# Designing a nanobody against a RidA family protein

The target is a RidA family protein from Spirosoma utsteinense.

Target sequence: MSEFLFIWFQMTFIETPNAPVPGGHYSQAVVHNGLVYLSGILPITPAGEKLNDATVVQQTEQILANLDAILDEAGSQRDKVLKVSIFIADITAWSAVNQVYAQFFGDHRPARSVVPCSTLHYGFGIELEAVAAV

Starting nanobody, numbered sequentially along the chain: EVQLQASGGGLVQPGGSLRLSCAASGIIFKDTTMSWYRQAPGKQREVVATIDILDDTSYQDSVEGRFTISRDMAKNTVYLQMNSLKPEDTAVYFCNAFDLGRRFPEYWGQGTQVTVSS

Here is the predicted structure of the unmutated complex.
Amino acid sequence: MSEFLFIWFQMTFIETPNAPVPGGHYSQAVVHNGLVYLSGILPITPAGEKLNDATVVQQTEQILANLDAILDEAGSQRDKVLKVSIFIADITAWSAVNQVYAQFFGDHRPARSVVPCSTLHYGFGIELEAVAAV
Amino acid sequence: EVQLQASGGGLVQPGGSLRLSCAASGIIFKDTTMSWYRQAPGKQREVVATIDILDDTSYQDSVEGRFTISRDMAKNTVYLQMNSLKPEDTAVYFCNAFDLGRRFPEYWGQGTQVTVSS
């Protein structure tokens, strides 16, 4: 096989120090067949600080900064995000989360689900996962 | 192009007050979350107070009720009013800006020393 064709059939496991180290048996993202599959992103800093006591705005900002860092390492960017799933522990916080989210994506409008859920890990208010194109 | 200049530190007696200022350039405050951090000798840097883009504030438990973060949009300046100062508040204080409109969203100012001593 040509070296170019071989690369298209391999999985790449994304790891960047600009996003939190995975806390379990998962990668920050997996790249396969031109798509980036991101693990659930929590409001944790790259240094490992958990923002469970911060405002939901700050939690959302940190999640989206982590998303950006993982996308950059994967050879993607925010305007290539295809699908976002947002898990929110308190739906009454959605207006604040959405304001940060909309500012982050600007004119780009990925497919989106917003799912109210029960308790998130460490008492976080929000978790996000995404799929992007390379 | 983002510059954060913190000032207002100094030596103060226990129970005293100080007001820290952080003048920013290259950002628009309504789109930027501003925070104060501190680092005592031999300790990790820790967040003290934050004012987010919705003007909601949050505080470290040890300073809540004593410290107040505020900002002046016309002057592009964030403030930390520190009242009832204690020796454990002795640290270098840093201004932080978080702007998701930038590829690298986090910016730090130079520190200003606060010393609370008899």

Every structure and outcome here is a model's prediction, untested by experiment.

## Trial 1: L54P and F98W

Our first parent is the starting nanobody. Its Leu54, in CDR2, rests against target Val57 and Ala96, while Phe98, in CDR3, lies on target Glu61 and Ala65. Our model estimates that L54P with F98W greatly diminishes binding. It finds no convincing pose, so we keep the parent. Proline may distort the loop, or tryptophan may be too bulky.

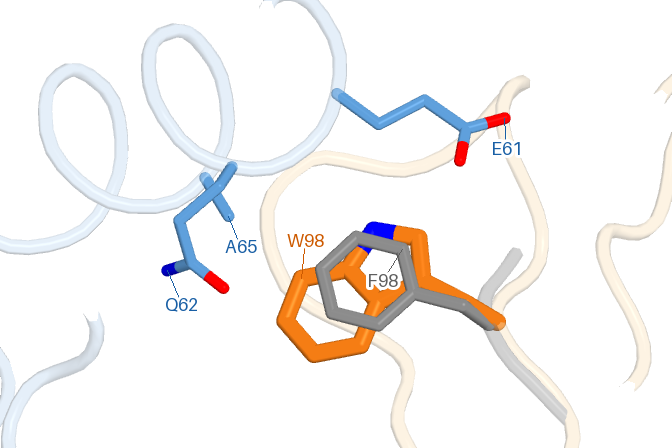
F98W overlaid on the parent's pose near target Glu61, Gln62 and Ala65, with the old side chain gray, the new one orange and target residues blue. The close-ups each come from a single predicted structure, whose polar contacts are dashed; the text counts only contacts that most of the models share.

## Trial 2: D52N and R103I

Binder Asp52, in CDR2, hydrogen-bonds to target Thr55 and touches Val57. In CDR3, Arg103 forms a salt bridge with target Asp72. Introduced into this binder, D52N and R103I are a large predicted setback. The variant cannot be placed reliably. Both swaps remove a charge, and isoleucine cannot make that salt bridge.

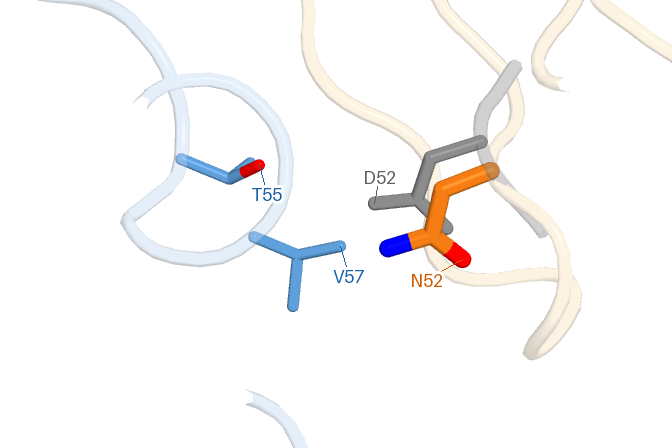
D52N beside target Thr55 and Val57.

## Trial 3: S58L and F98S

Binder Ser58, in CDR2, grazes target Thr55 and Gln58, and Phe98 covers target Glu61 and Ala65. The flag on S58L with F98S is a possible large affinity loss. No trustworthy complex emerges, perhaps because serine leaves bare the helix surface the ring covered.

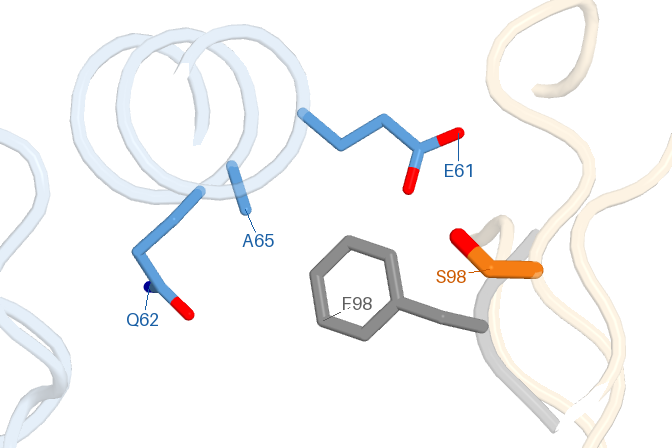
F98S beside target Glu61, Gln62 and Ala65.

## Trial 4: D52V and S58H

Both binder positions face target Thr55, Asp52 with a hydrogen bond and Ser58 only lightly. D52V with S58H appears highly detrimental to predicted binding. The pose is uncertain. Valine's side chain cannot hydrogen-bond, which may matter, though histidine could contribute too.

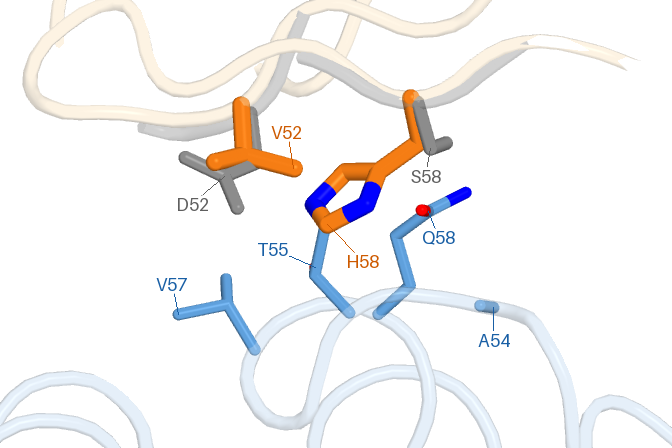
D52V and S58H overlaid on the parent's pose near target Ala54, Thr55, Val57 and Gln58.

## Trial 5: L54F and S58T

Binder Leu54 meets target Val57 and Ala96, while Ser58 sits at the edge of the interface. Our model estimates that L54F with S58T sharply diminishes binding. Yet Phe54 keeps those partners and adds target Gln99, and Thr58 brushes target Asp53 through Thr55, plus Gln58. The contacts don't explain the loss.

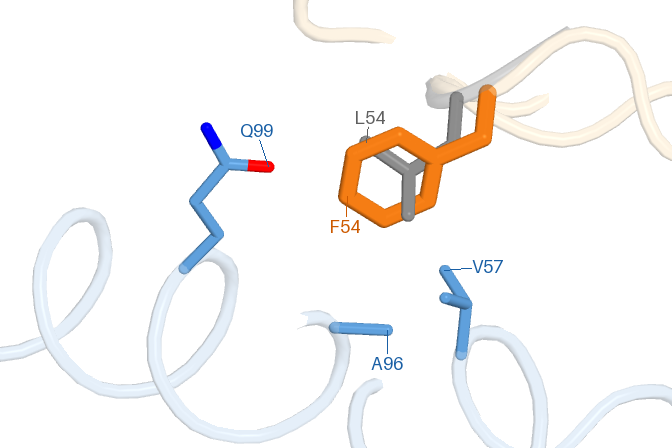
L54F beside target Val57, Ala96 and Gln99.

## Trial 6: T33S and S58T

In CDR1, binder Thr33 hydrogen-bonds to target Glu61, while Ser58 skims target Thr55 and Gln58. Introduced together, T33S and S58T are a predicted setback. Ser33 retains the bond, and Thr58 settles against target Thr55. Perhaps the lost methyl group helped orient the hydroxyl at 33. We still keep the starting design.

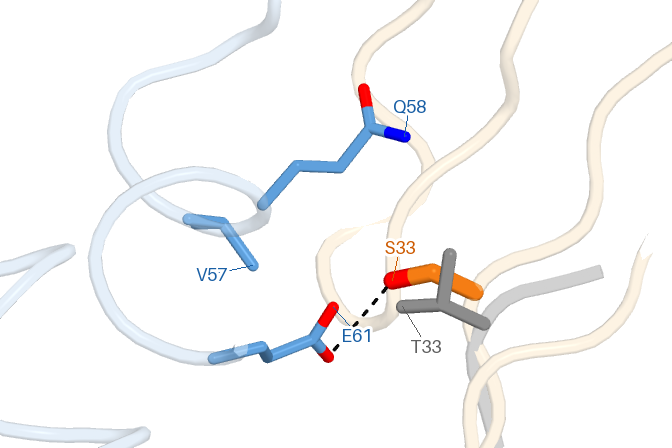
T33S beside target Val57, Gln58 and Glu61.

## Trial 7: D31L and S58T

Binder Asp31, in CDR1, scarcely reaches target Gln103, and Ser58 has only its light contacts. The flag on D31L with S58T is a possible affinity gain, and this becomes the parent. Leu31 now lies against target Gln103, while Thr58 remains peripheral. Leucine may cover the glutamine's carbon chain better than aspartate does, though neither swap is tried alone.

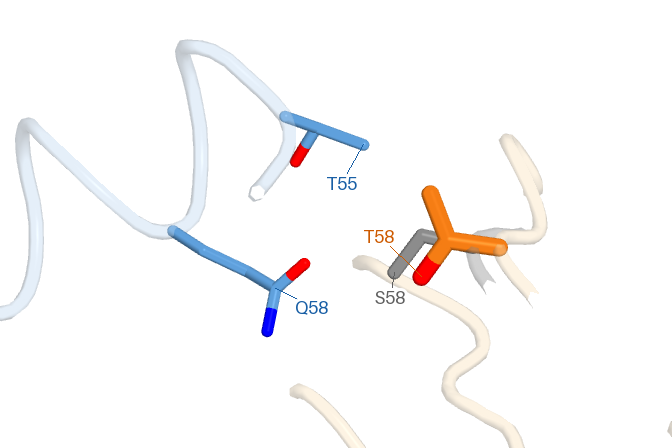
S58T beside target Thr55 and Gln58.

## Trial 8: D52V and L100P

Binder Asp52 bonds to target Thr55. Leu100, in CDR3, nestles among target Glu61, Leu64, Ala65 and Phe104, with its backbone hydrogen-bonded to Arg78. D52V with L100P appears severely detrimental to predicted binding. The model settles on no clear pose. Valine forfeits a hydrogen bond, and proline may bend CDR3 away from its site.

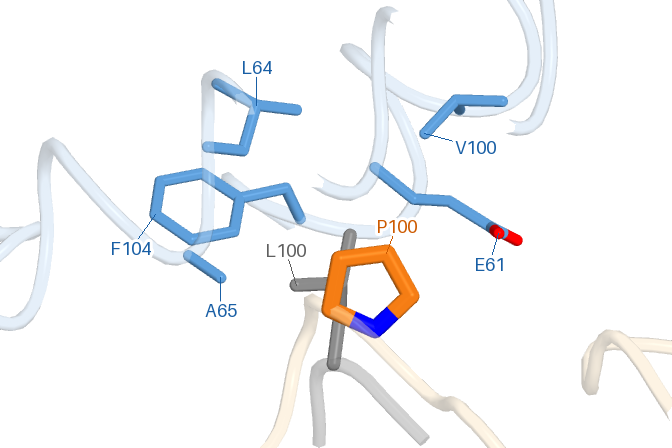
L100P overlaid on the parent's pose near target Glu61, Leu64, Ala65 and Phe104.

## Trial 9: T58D and L100E

Binder Thr58 grazes target Thr55 and Gln58, while Leu100 occupies the largely nonpolar patch around target Leu64 and Phe104. Our model estimates that T58D with L100E greatly diminishes binding. There is no dependable pose. Putting a negative charge on that patch, beside target Glu61, is plausibly costly.

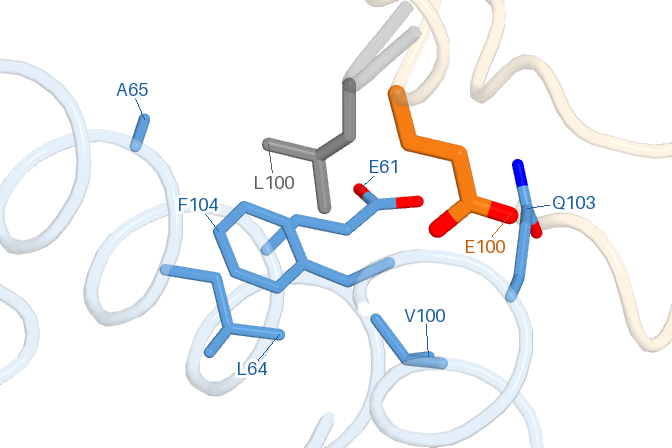
L100E overlaid on the parent's pose near target Glu61, Leu64 and Phe104.

## Trial 10: L100I and G101R

Binder Leu100 sits on the same patch, and its neighbor Gly101 makes no lasting contact. Introduced into this binder, L100I and G101R are a predicted improvement, and we carry both forward. Ile100 preserves leucine's contacts. Arg101 leans on target Gln103 and hydrogen-bonds through its backbone to Arg78. This extra anchoring may outweigh the contacts lost between binder Leu31 and target Gln103, and between binder Phe98 and target Gln62.

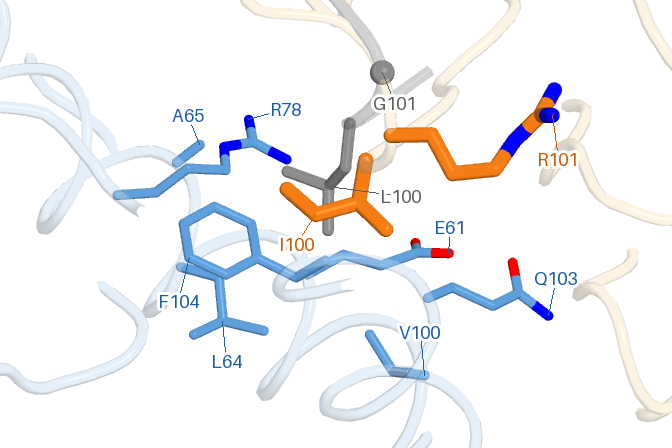
L100I and G101R among target Leu64, Arg78, Gln103 and Phe104.

## Trial 11: T50S and D56Q

In CDR2, binder Thr50 rests on target Gln58, and Asp56 just reaches target Thr55. The flag on T50S with D56Q is a possible affinity gain, giving us a new parent. Ser50 hydrogen-bonds to target Gln58, while Gln56 brushes target Thr55 and Val57. Binder Leu31 regains target Gln103, and binder Thr33 now touches target Gln58. The smaller serine may allow a closer fit, but shedding a negative charge near an acidic surface could also help.

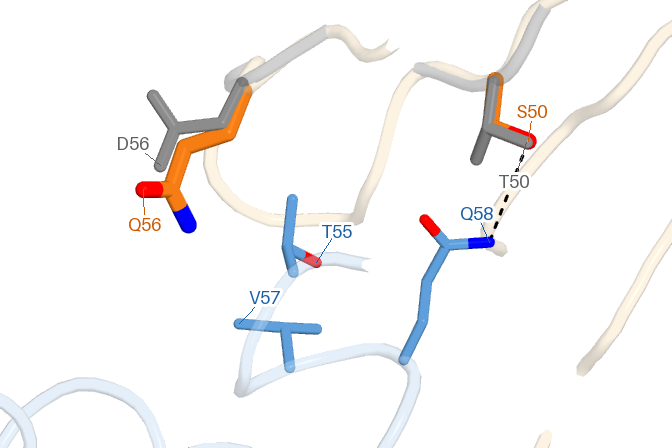
T50S and D56Q beside target Thr55, Val57 and Gln58.

## Trial 12: F98M and I100F

Binder Phe98 lies on target Glu61, and Ile100 fills the patch by target Leu64 and Phe104. F98M with I100F appears strongly detrimental to predicted binding. Phe100 keeps isoleucine's contacts, but Met98 only grazes target Ala65, and binder Arg101 loses its backbone bond to target Arg78. Moving the aromatic bulk may unsettle the loop.

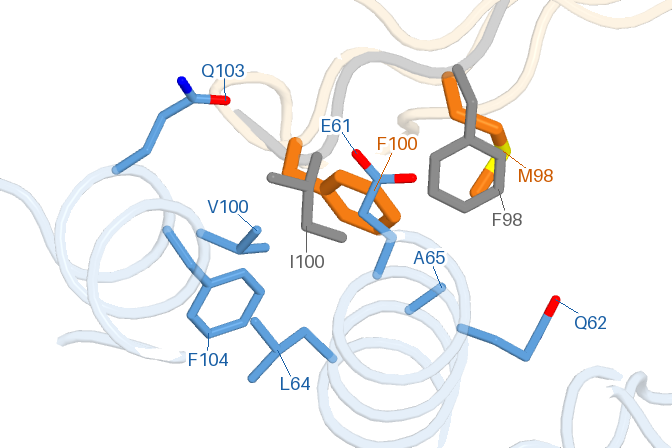
F98M and I100F among target Glu61, Leu64, Ala65 and Phe104.

## Trial 13: L31R and I100T

Binder Leu31 touches target Gln103, while Ile100 covers the nonpolar patch. Our model estimates that L31R with I100T diminishes binding. Arg31 keeps its contact and adds a backbone-mediated hydrogen bond to target Gln103. Thr100 holds target Glu61 and Arg78 but loses Leu64, Ala65 and Phe104, and binder Arg101 and Arg102 lose their backbone bonds to target Arg78. Threonine is probably too small and polar here.

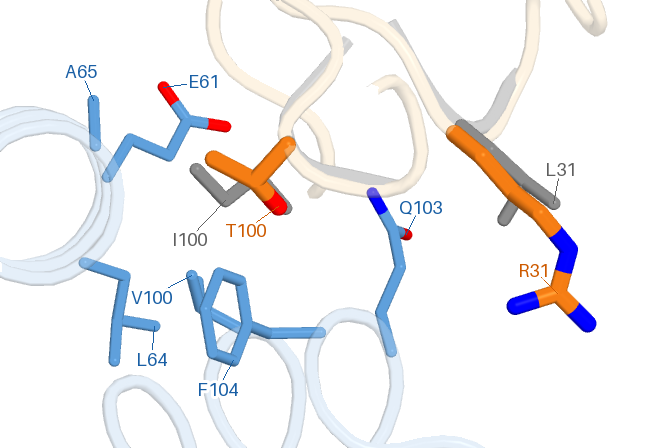
L31R and I100T near target Glu61, Leu64, Gln103 and Phe104.

## Trial 14: L54T and I100Y

Binder Leu54 rests on target Val57 and Ala96, and Ile100 spans target Glu61, Leu64, Ala65 and Phe104. Introduced together, L54T and I100Y are a predicted setback. Thr54 only skims target Val57 and Gln99. Tyr100 reaches target Gln103 and bonds to the backbone of Val100, but gives up Ala65 and Arg78.

Binder Phe98 gains target Gln62, while binder Ser50, Arg101 and Arg102 lose their respective links to target Gln58, Gln103 and Arg78. The larger ring may shift the interface.

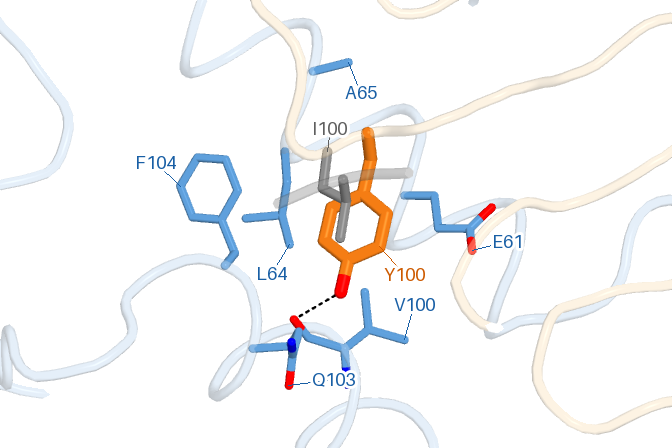
I100Y among target Glu61, Leu64, Val100, Gln103 and Phe104.

## Trial 15: D52T and F98N

Binder Asp52 engages target Thr55 and Val57, and Phe98 lies on target Glu61. The flag on D52T with F98N is a possible large affinity loss. The model cannot dock this variant with confidence. Threonine may not reproduce aspartate's bond, and asparagine lacks the ring's broad face.

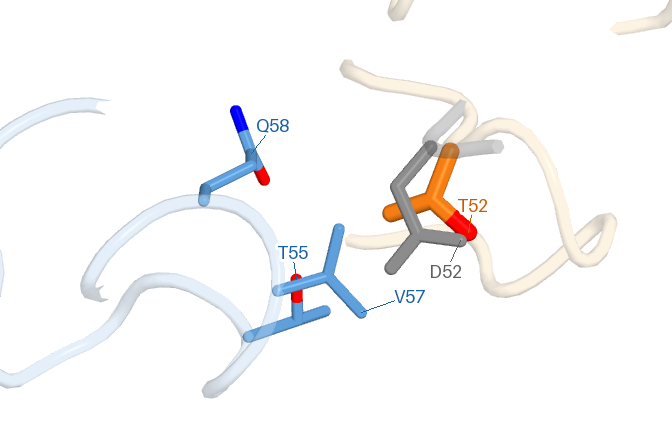
D52T overlaid on the parent's pose near target Thr55, Val57 and Gln58.

## Trial 16: L31I and I100F

Binder Leu31 meets target Gln103, and Ile100 sits by target Leu64 and Phe104. L31I with I100F appears detrimental to predicted binding. Ile31 hardly reaches its partner. Phe100 contacts target Glu61, Val100 and Phe104 but leaves Leu64, Ala65 and Arg78. The surrounding contacts change just as in trial 14, suggesting again that a ring at 100 can disturb its neighbors.

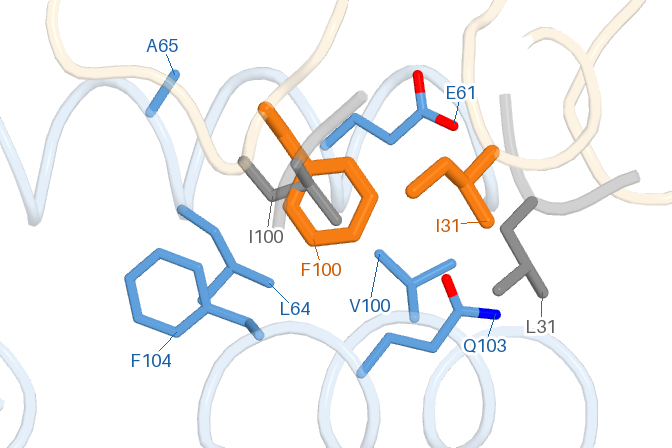
L31I and I100F near target Glu61, Val100, Gln103 and Phe104.

## Trial 17: T33Y and I100T

Binder Thr33 touches target Gln58 and bonds to Glu61, a residue that binder Ile100 also contacts. Our model estimates that T33Y with I100T greatly diminishes binding. No credible pose is found. Since Thr100 still allowed one in trial 13, crowding by Tyr33 is a reasonable suspect.

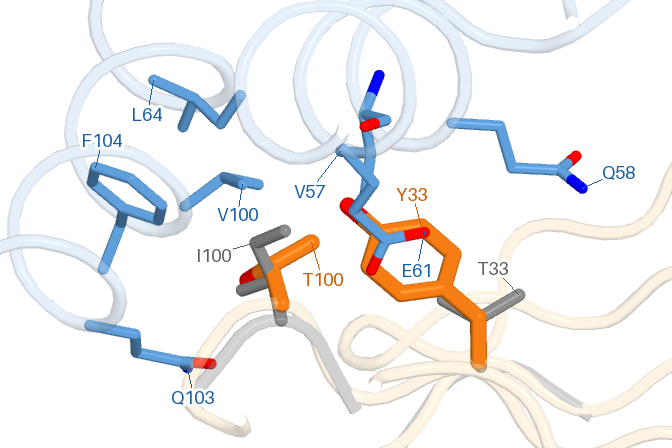
T33Y and I100T overlaid on the parent's pose near target Gln58, Glu61, Leu64 and Phe104.

## Trial 18: T33E and F98Y

Binder Thr33 and Phe98 both meet target Glu61, one by hydrogen bond and the other by packing. Introduced into this binder, T33E and F98Y are a large predicted setback. The placement is unreliable. Glu33 would likely repel target Glu61, and tyrosine's hydroxyl may not fit.

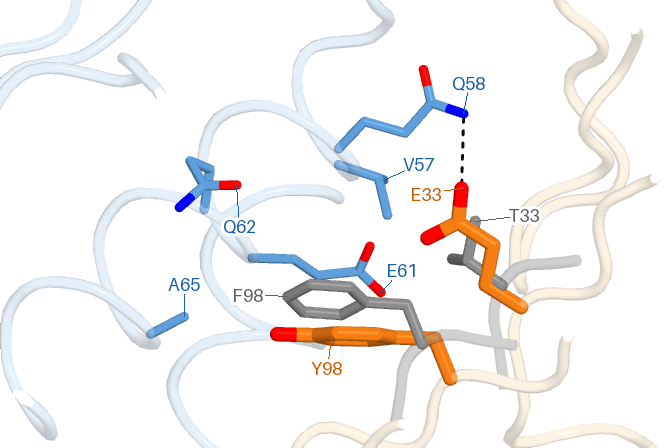
T33E and F98Y near target Gln58, Glu61, Gln62 and Ala65.

## What this target wants from a binder

The best design comes from trial 11 and carries D31L, T50S, D56Q, S58T, L100I and G101R. Its predicted binding is far better than the start's, and its interface is modelled with confidence.

Final sequence: EVQLQASGGGLVQPGGSLRLSCAASGIIFKLTTMSWYRQAPGKQREVVASIDILDQTTYQDSVEGRFTISRDMAKNTVYLQMNSLKPEDTAVYFCNAFDIRRRFPEYWGQGTQVTVSS

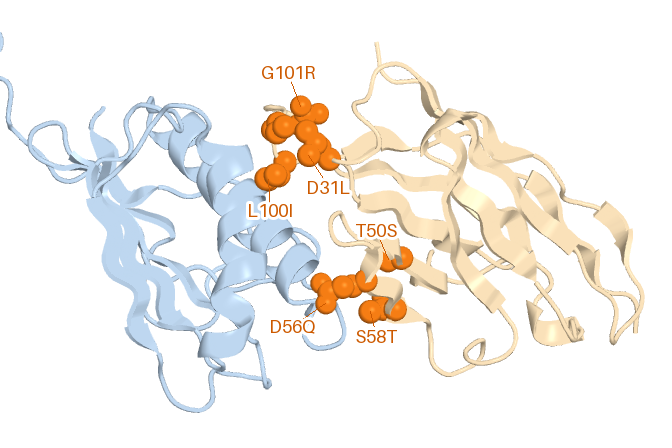
The final complex, with the target pale blue, the binder pale orange and side chains that differ from the start as orange spheres.

Because every swap came with a partner, the preferences at single positions are inferences. In CDR3, the predictions favor a medium-sized aliphatic residue at 100, isoleucine or leucine, on the patch around target Leu64 and Phe104. They favor Phe98 over target Glu61, and Arg101 against target Gln103. The backbone of binder residues 100 to 102 bonds to target Arg78, and binder Arg103 pairs with target Asp72.

In CDR1 and CDR2, they favor small polar side chains for hydrogen bonds: binder Thr33 to target Glu61, Ser50 to target Gln58, and Asp52 to target Thr55. Aliphatic residues supply the packing, with binder Ile53 and Leu54 on target Val57, and binder Leu31 on target Gln103.

The predictions argue against negative charge facing target Glu61, and against rings, proline or polar side chains at binder position 100. Every variant that replaces binder Thr33, Asp52, Leu54 or Phe98 also fares worse, so the model favors leaving those in place.